# Designing a minibinder against an ArsR/SmtB family transcription factor

The target, an ArsR/SmtB family transcription factor from Streptomyces (possibly one domain of it): MKSEDQQARRAGELLPQPDVAEIDLVKVMHALGDSTRMHLFRTFAETGLQCDCSSERLGLSHLHKSTVSHHLRILRESGLTSTWAVGRNRYVELRRDDLESRFPGLVEVLLSSGTA

The starting design, a 94-residue minibinder: EFEEIRLTFKIKSLEKLFKLLEENGLELRYEFIDDVSDNDEFFERIFFGEDGSYVYLIIDVEIENGEKIIIVQVELSDSSKEELIEKIFNKVEK

A model of the two together, with the target as the first chain:
């Protein structure tokens, strides 16, 4: 079970992202200071590894594709998500274990504060 | 830096743009085409400098009233290439 999930990640190439030790809290907070990026954060937290980053699959079909790509880049460069390139497809997932290691309890607080 | 560096340009030639990027030491590393659309009008390219900085291009080609419009959004890993990118795009906007 675990090896099959990691096999999907190993089949792809990781796009540039900060190392765990380089994840900066202020940059993380800046990334989440946008309603679209908070939506994406919650989406990835619920779905796990999401195949294909298209606006339709992310519930963002009302936005231009370039705007969605911009948001996904900001999340990646902040260290909140990893993006894997597999052929022409992209897979995105929350860096949950890395964030927990860097900032214990942060992900839980962020997810529980958004429930209405 | 915490600042997001995002620039937007309307250009006339992708071929000239890519040539200028390569002539200035930027190497094409990644190419993506949106596989979930039947449209070759949206694609992304990532170029890397020798210093490890990168230049992310988001390219949107539209046909509006029979005219081809090329919009390029540029997202930089840091500010080191900002002046270079502005100089390059100034040459392809004309």
């Amino acid at each position: 079970m675990k090896s099959e999930d990691q096999q999907a990640r190993r089949a792809g190439e990781l796009l540039p992202q900060p190392d765990v030790a380089e994840i900066d809290l202020v940059k993380v907070m800046h990334a989440l200071g946008d309603s679209t990026r908070m939506h994406l954060f919650r989406t990835f937290a619920e779905t796990g590894l999401q195949c294909d980053c298209s606006s339709e699959r992310l519930g963002l079909s009302h936005l231009h594709k370039s705007t969605v790509s911009h948001h996904l880049r900001i999340l990646r460069e902040s260290g909140l998500t990893s993006t894997w390139a597999v052929g022409r497809n992209r897979y995105v997932e929350l860096r949950r274990d890395d964030l927990e290691s860097r900032f214990p309890g942060l992900v839980e607080v962020l997810l529980s504060s958004g429930t209405a | 830096e915490f600042e997001e560096i995002r620039l937007t340009f309307k250009i006339k030639s992708l071929e000239k743009l890519f040539k200028l990027l390569e002539e200035n030491g930027l190497e094409l590393r990644y190419e993506f085409i949106d596989d979930v659309s039947d449209n070759d009008e949206f694609f992304e390219r990532i170029f890397f400098g020798e210093d490890g900085s990168y230049v992310y291009l988001i390219i949107d080609v539209e046909i509006e009233n029979g005219e081809k419009i090329i919009i390029v959004q540029v997202e930089l890993s840091d500010s080191s290439k900002e002046e270079l990118i502005e100089k390059i795009f100034n040459k392809v906007e004309k």

The site combined helices, strands and loops. The target's helices supplied basic and polar side chains, among them Lys65, Ser66, Ser69, His70 and Arg73, along with His30, Ile74 and Glu77. A strand-and-loop segment supplied Ala85, Arg88, Asn89 and Arg90, and an N-terminal loop added Glu13, Leu15 and Pro16.

All structures and binding outcomes described here were predicted by a computer model, not measured. A script chose the replacements, and each trial was built on the running best and compared with it. The first running best was the starting design, which could not be placed on the target with confidence.

## The binder's strands and N-terminal loop

Trial 1 made R6M+R29I, replacing arginines in the binder's first and second strands. Neither had assignable contacts, since the start lacked a reliable pose. The variant scored below the running best and was discarded. Its placement was also uncertain, so no contact explained the cost of trading these charges for hydrophobic side chains.

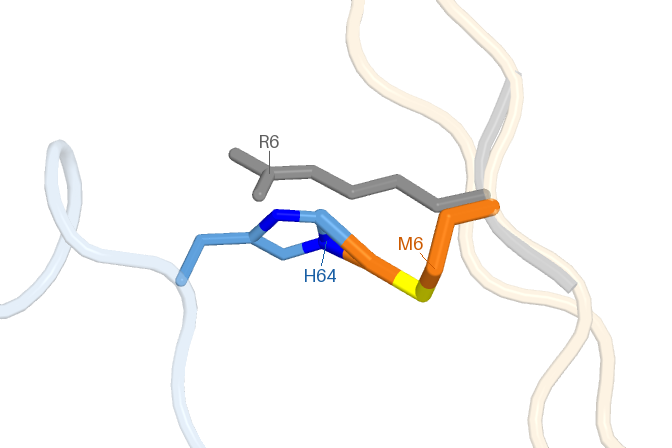
R6M is shown near target His64, with the old binder laid onto the new pose, the old side chain gray, the new one orange and target residues blue. Each close-up shows one of several predicted models, with close polar atoms joined by dashes; the description keeps to bonds found in a majority of the models.

Trial 2, R6P+E44N, changed binder Arg6 and third-strand Glu44, both without known partners. The predicted effect was negative, and no dependable pose emerged. Proline lacks the backbone NH used in strand pairing and may have disturbed the sheet, although its effect was not separated from that of E44N.

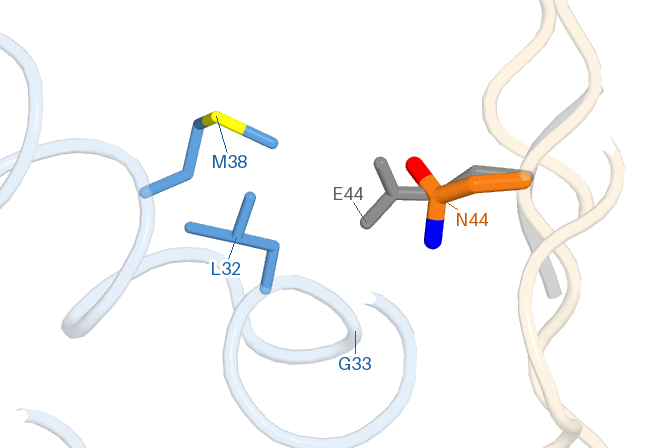
E44N is shown with target Leu32, Gly33 and Met38, the old binder overlaid on the new pose.

Trial 3 made E1Q alone, neutralizing a side chain at the binder's N-terminus whose position relative to the target was unknown. It scored level with the running best and was not kept. Binder Gln1 made no persistent contact with the target, which may explain the indifference.

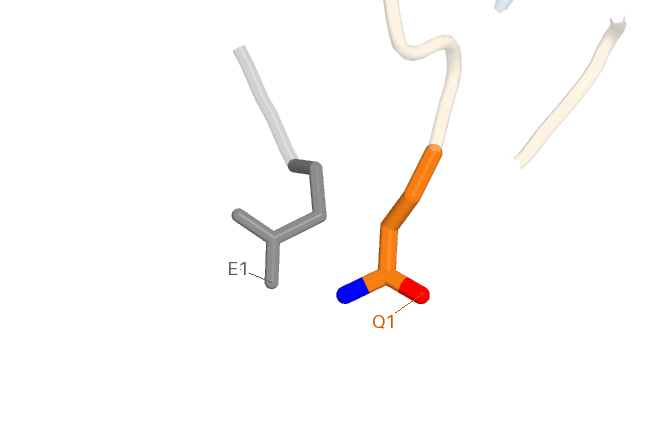
E1Q is shown with the old binder overlaid on the new pose and no target residue close enough to draw.

Trial 4 combined R6L+D35S, removing charges from binder Arg6 and the loop residue Asp35, neither with a defined contact. The predicted effect was neutral. The pose stayed unresolved, leaving no evidence that leucine or serine had found a partner.

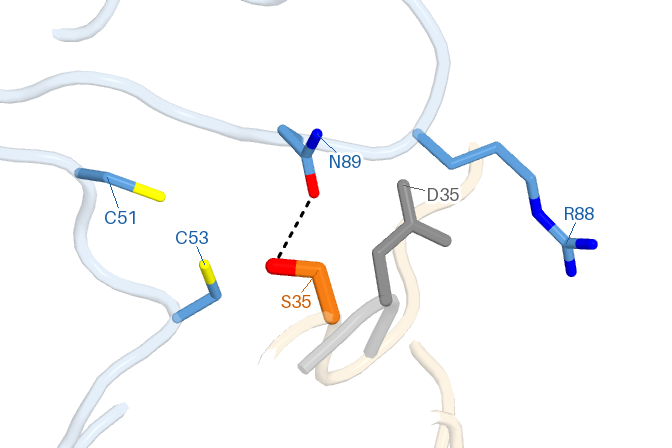
D35S is shown with target Cys51, Cys53, Arg88 and Asn89.

In trial 5, S37D+E75Y put an acid in a binder loop and an aromatic ring on the fifth strand, at positions with no established partners. The variant scored about the same as the running best. It too could not be placed reliably.

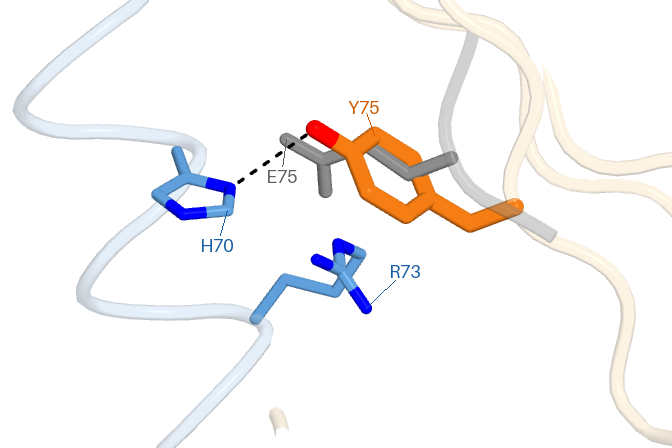
E75Y is shown with target His70 and Arg73.

Trial 6, D34N, turned second-strand Asp34 of the binder, its contacts unknown, into the corresponding amide. The prediction was essentially unchanged, and the pose remained uncertain. A neutral result in such a design said little about the value of that charge in a settled interface.

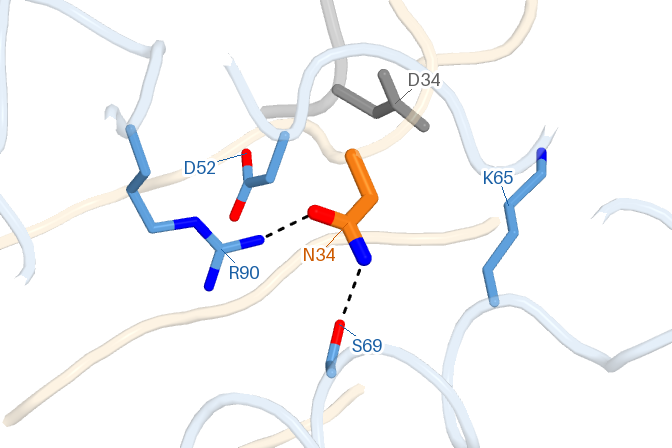
D34N is shown with target Asp52, Lys65, Ser69 and Arg90.

Trial 7 made I58A+E75M in the binder's fourth and fifth strands, where the old residues had no assignable contacts. It scored on a par with the running best and was not carried forward. Binder Met75 lay against target Arg73, while Ala58 had no lasting partner. Methionine can cover the hydrocarbon stem of arginine, but that contact brought the pair no net gain.

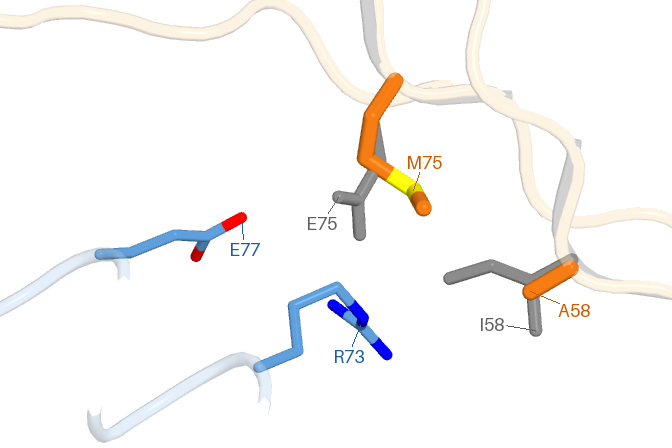
I58A+E75M is shown with target Arg73 and Glu77, the old binder overlaid on the new pose.

Trial 8, Y30N, exchanged the binder's second-strand tyrosine, which had no defined partner, for a small polar residue. The predicted effect was negative. No trustworthy pose was available to explain it, though the loss of aromatic surface and asparagine's low preference for strands were both plausible causes.

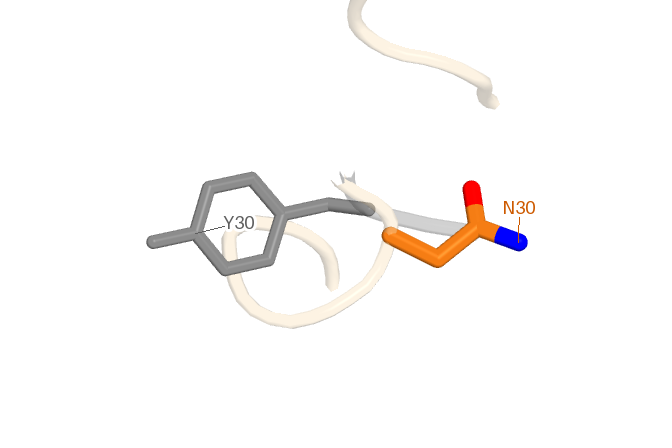
Y30N is shown with the old binder overlaid on the new pose and no target residue near enough to include.

Trial 9, R6E+L76R, reversed the charge at binder position 6 and added a positive one on the fifth strand. Neither old residue had known contacts. The variant scored level with the running best, and its uncertain placement gave no sign that either charge had paired with the target.

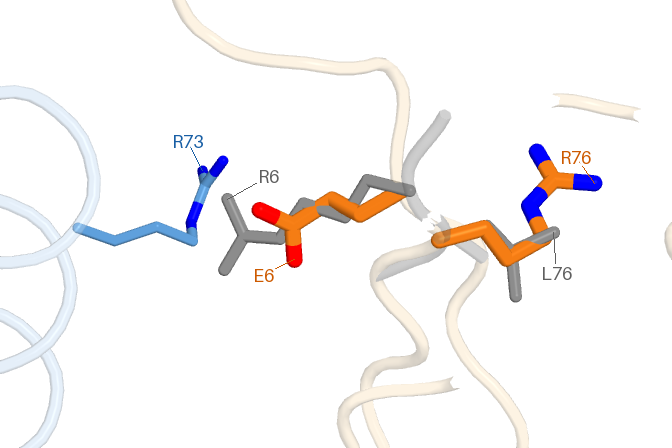
R6E+L76R is shown with target Arg73, the old binder overlaid on the new pose.

Trial 10 made F2M+Y56Q, removing rings with undetermined contacts from the binder's N-terminal loop and fourth strand. This design scored below the running best. It had no reliable pose, and the loss could not be assigned to either replacement.

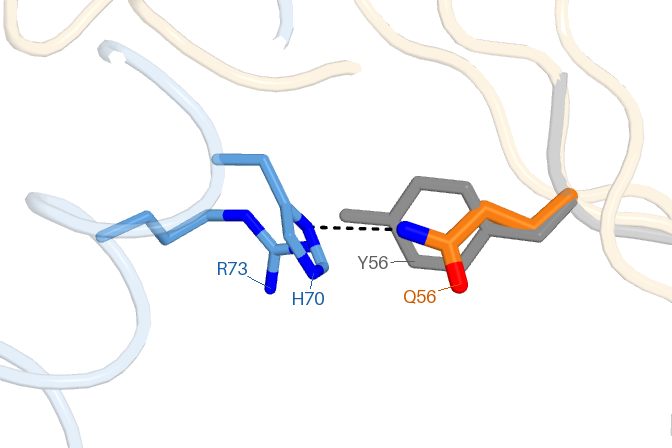
Y56Q is shown with target His70 and Arg73, the old binder overlaid on the new pose.

## The second strand and the target segment around Arg88

Trial 11, R6E+F32I, paired the charge reversal at binder Arg6 with a smaller, branched residue in place of second-strand Phe32. What either had touched was unknown. The predicted effect was negative, and the pose stayed unsettled. Because R6E had been tolerated in trial 9, suspicion fell on the lost ring, although the different accompanying replacements prevented a clean comparison.

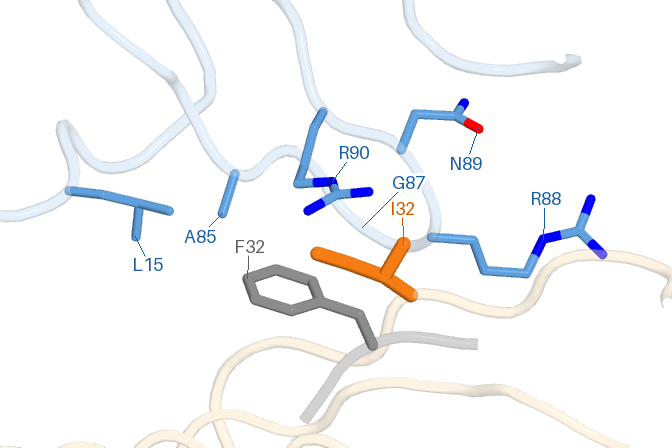
F32I is shown with target Leu15, Ala85, Gly87, Arg88, Asn89 and Arg90.

Trial 12, E31D+Y56Q, shortened an acid on the binder's second strand and again replaced fourth-strand Tyr56 with glutamine. Neither old residue had an established partner. The variant scored far above the starting design and became the running best, carrying both replacements forward.

Binder Asp31 formed a salt bridge and a backbone hydrogen bond with target Arg88, while binder Gln56 hydrogen-bonded to target Ser69. The shorter acid may have held its charge at a suitable distance from the arginine, and polar contacts to separate parts of the site may have fixed the binder's orientation. Y56Q had been part of a losing pair in trial 10, so it did not guarantee a gain, but E31D was never tested alone and the credit stayed with the pair.

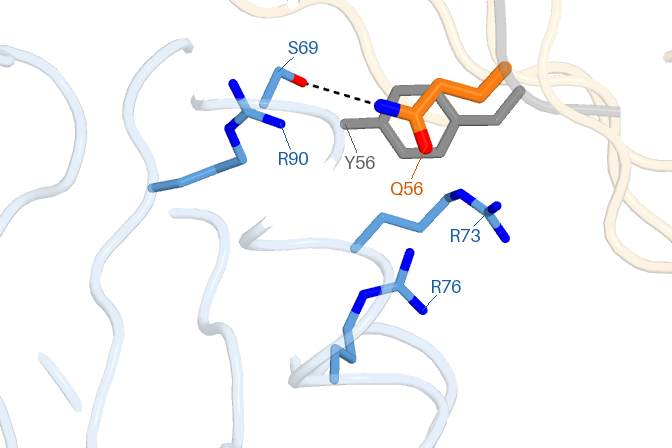
Y56Q is shown with target Ser69, Arg73, Arg76 and Arg90.

Trial 13 made R6Y+F32G. In the running best, binder Arg6 rested against target His70, and binder Phe32 sat among target Leu15, Ala85, Arg88, Asn89 and Arg90. The predicted effect was strongly negative, and the binder no longer had a dependable pose. Glycine removed the ring covering that patch and probably loosened the strand. This agreed with the decline seen alongside F32I, though position 6 had changed in both trials.

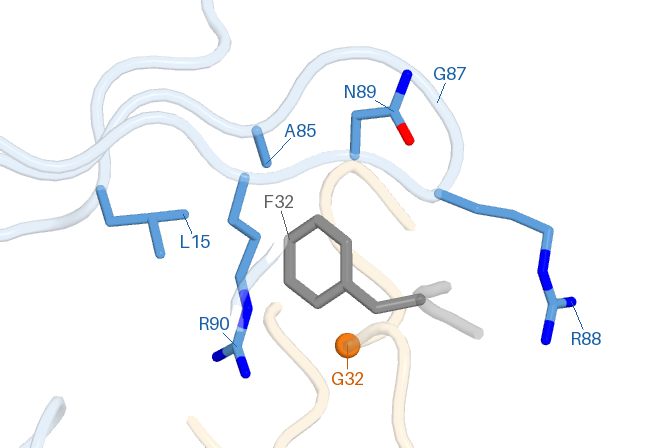
F32G is shown with target Leu15, Ala85, Gly87, Arg88, Asn89 and Arg90.

## The target's helical surface and its surroundings

Trial 14 made E4Y+Q73N. Binder Glu4, in the N-terminal loop, had no consistent target contact, while fifth-strand Gln73 hydrogen-bonded to target Ser66. The design scored above the running best and replaced it, with both changes retained.

Binder Tyr4 packed against target His70 and Ile74, whereas the shorter Asn73 only grazed target Ser66. Elsewhere, binder Phe2 met target His30, binder Ile58 met target Ser69, and binder Leu76 gained a backbone hydrogen bond to target Arg73, which lost its packing with binder Tyr54. An aromatic ring suits a surface of histidine and isoleucine, so the added packing plausibly outweighed the lost bond to the serine. Neither replacement was isolated, however.

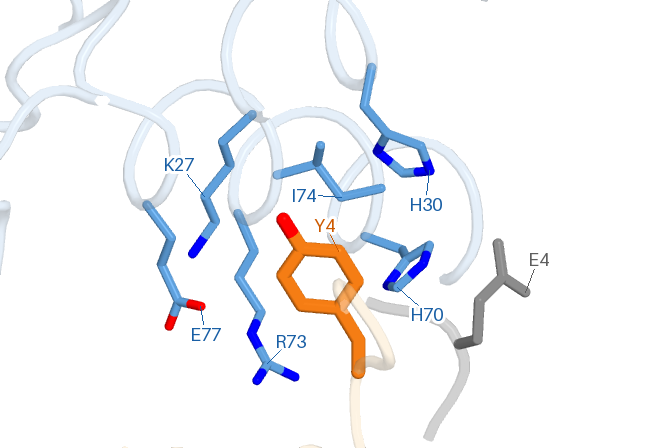
E4Y is shown with target Lys27, His30, His70, Arg73, Ile74 and Glu77.

Trial 15, I33V+L76A, trimmed two hydrophobic side chains. Binder Ile33, on the second strand, lay against target Arg88 and shared a backbone-to-backbone hydrogen bond with it. Binder Leu76, on the fifth, made the backbone hydrogen bond to target Arg73. The variant scored far below the running best.

Binder Val33 preserved both kinds of contact, but Ala76 lost its hydrogen bond and only brushed target Arg73. This pointed toward L76A without proving it. A side chain can support a backbone contact indirectly by holding its strand in position, and the leucine may have done so.

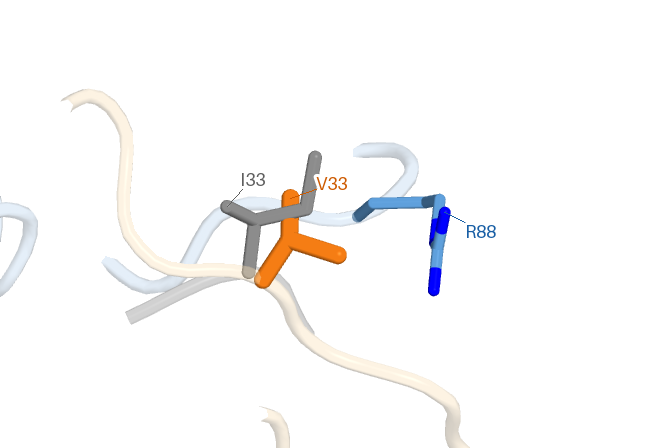
I33V is shown with target Arg88.

Trial 16 made D60L on the binder's fourth strand, where Asp60 hydrogen-bonded to target His64. The predicted effect was large and negative. The variant could not be placed with confidence. Leucine's side chain cannot form that hydrogen bond, and its nonpolar bulk probably fitted poorly in a polar spot. As a lone replacement, it showed that the prediction was sensitive to this position.

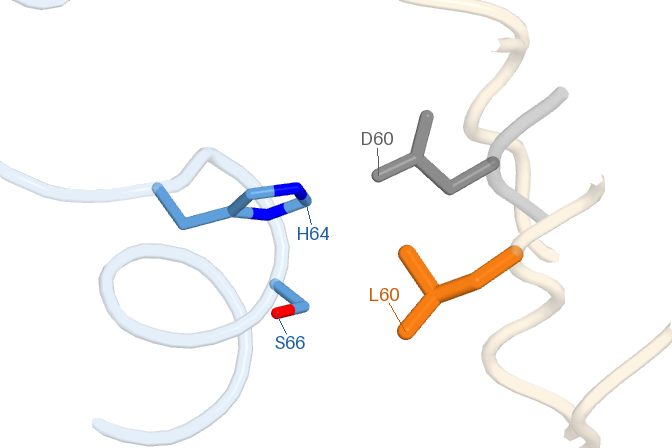
D60L is shown with target His64 and Ser66.

## Loops on both sides of the interface

Trial 17, Y30F, removed the hydroxyl from binder Tyr30, a second-strand residue lying against target Glu13, Leu15 and Ala85. The predicted effect was positive, and the variant became the running best.

Binder Phe30 kept the same neighbours, while binder Asp31 lost its backbone hydrogen bond to target Arg88, so the contacts alone did not explain the gain. Burying a hydroxyl without a partner is costly, and phenylalanine may have better suited the nonpolar leucine and alanine. The decline with Y30N in the starting design was also consistent with a preference for a hydrophobic ring.

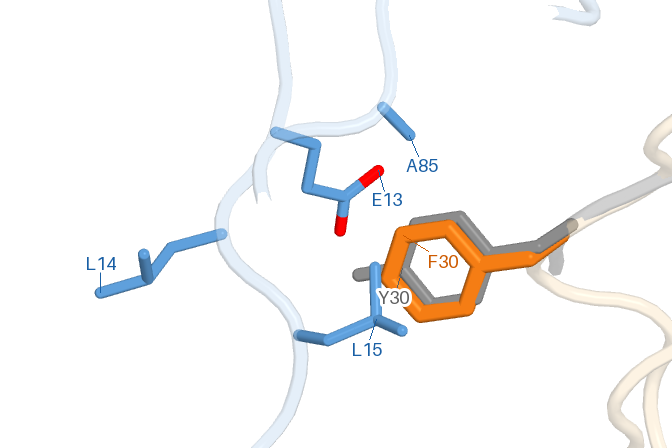
Y30F is shown with target Glu13, Leu14, Leu15 and Ala85.

Trial 18 made D35S+R45E. The binder's loop residue Asp35 had only a glancing contact with target Ser54, and third-strand Arg45 had no stable target partner. The design scored below the running best and was dropped.

Neither new residue engaged the target steadily, although binder Phe32 gained packing against target Arg88. These contacts did not account for the loss. D35S had been tolerated in trial 4, on a different background, so the charge reversal at binder position 45 was a tentative suspect, perhaps acting within the binder itself.

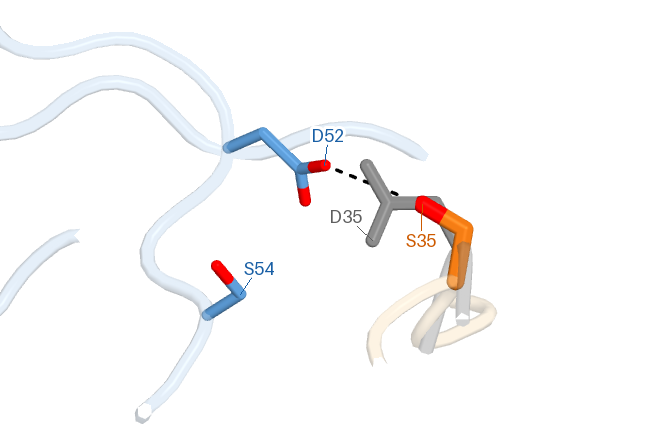
D35S is shown with target Asp52 and Ser54.

Trial 19, S77A, removed the hydroxyl from a binder loop serine that lightly touched target Arg73. It scored far below the running best. Binder Ala77 made only faint contact with target Arg73 and Glu77, but distant contacts shifted. Binder Tyr4 left target His70 and gained target Lys27, binder Phe32 lost target Asn89, and binder Asn73 lost target Ser66. Binder Phe42 and Ile46 picked up target Ser66 and Leu15, respectively. The serine may have supported a loop shape that seated the whole binder more favorably.

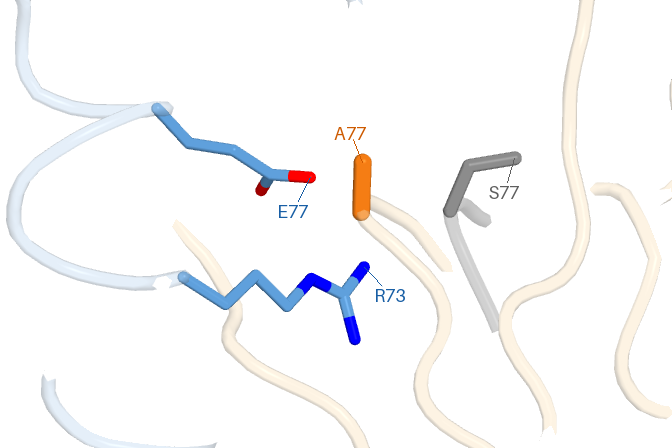
S77A is shown with target Arg73 and Glu77.

## The whole interface

The overall best was the design from trial 17, which carried E4Y+Y30F+E31D+Y56Q+Q73N. It scored far above the start and had a confidently predicted interface.

Its sequence: EFEYIRLTFKIKSLEKLFKLLEENGLELRFDFIDDVSDNDEFFERIFFGEDGSYVQLIIDVEIENGEKIIIVNVELSDSSKEELIEKIFNKVEK

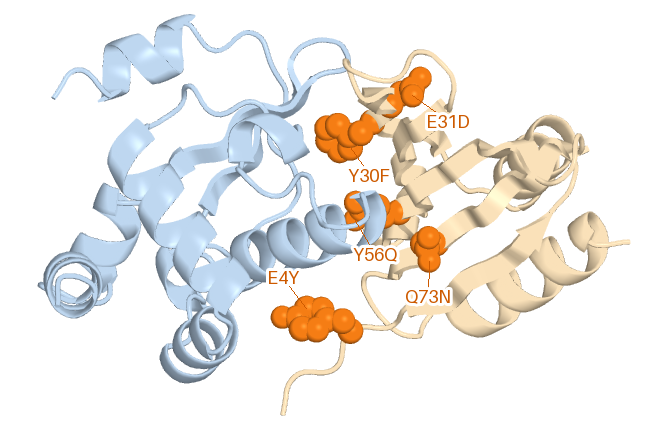
The final complex is shown with the target pale blue, the binder pale orange and side chains that differ from the start as orange spheres.

The predictions favored a binder whose second strand mixed aromatic rings with complementary charges. Binder Phe30 and Phe32 covered target Leu15 and Ala85, and binder Ile33 paired its backbone with target Arg88. Binder Arg29, Asp31 and Asp34 formed salt bridges with target Glu13, Arg88 and Lys65, respectively. Beyond that strand, binder Glu44 engaged target Ser69 and Arg90, and binder Phe48 and Tyr54 lay against target Pro16.

Over the target's helices, the favored design placed rings at binder positions 2 and 4, the first against target Val26, Lys27 and His30 and the second against target His70 and Ile74. Binder Glu75 supplied an acid for target His70 and Arg73, backed by the backbone hydrogen bond from binder Leu76. Binder Gln56 and Asp60 were not among the final contacts, despite their earlier hydrogen bonds, so their exact roles remained uncertain.

The clearest things to avoid, each tested alone, were asparagine at binder position 30, leucine at 60 and alanine at 77. Paired replacements also argued, less directly, against shrinking binder Phe32 or Leu76, and no variant lacking binder Arg6 scored above the running best. Overall, the predictions favored aromatic side chains on the target's nonpolar patches, acids facing its basic residues, and small polar side chains retained at binder positions 60 and 77.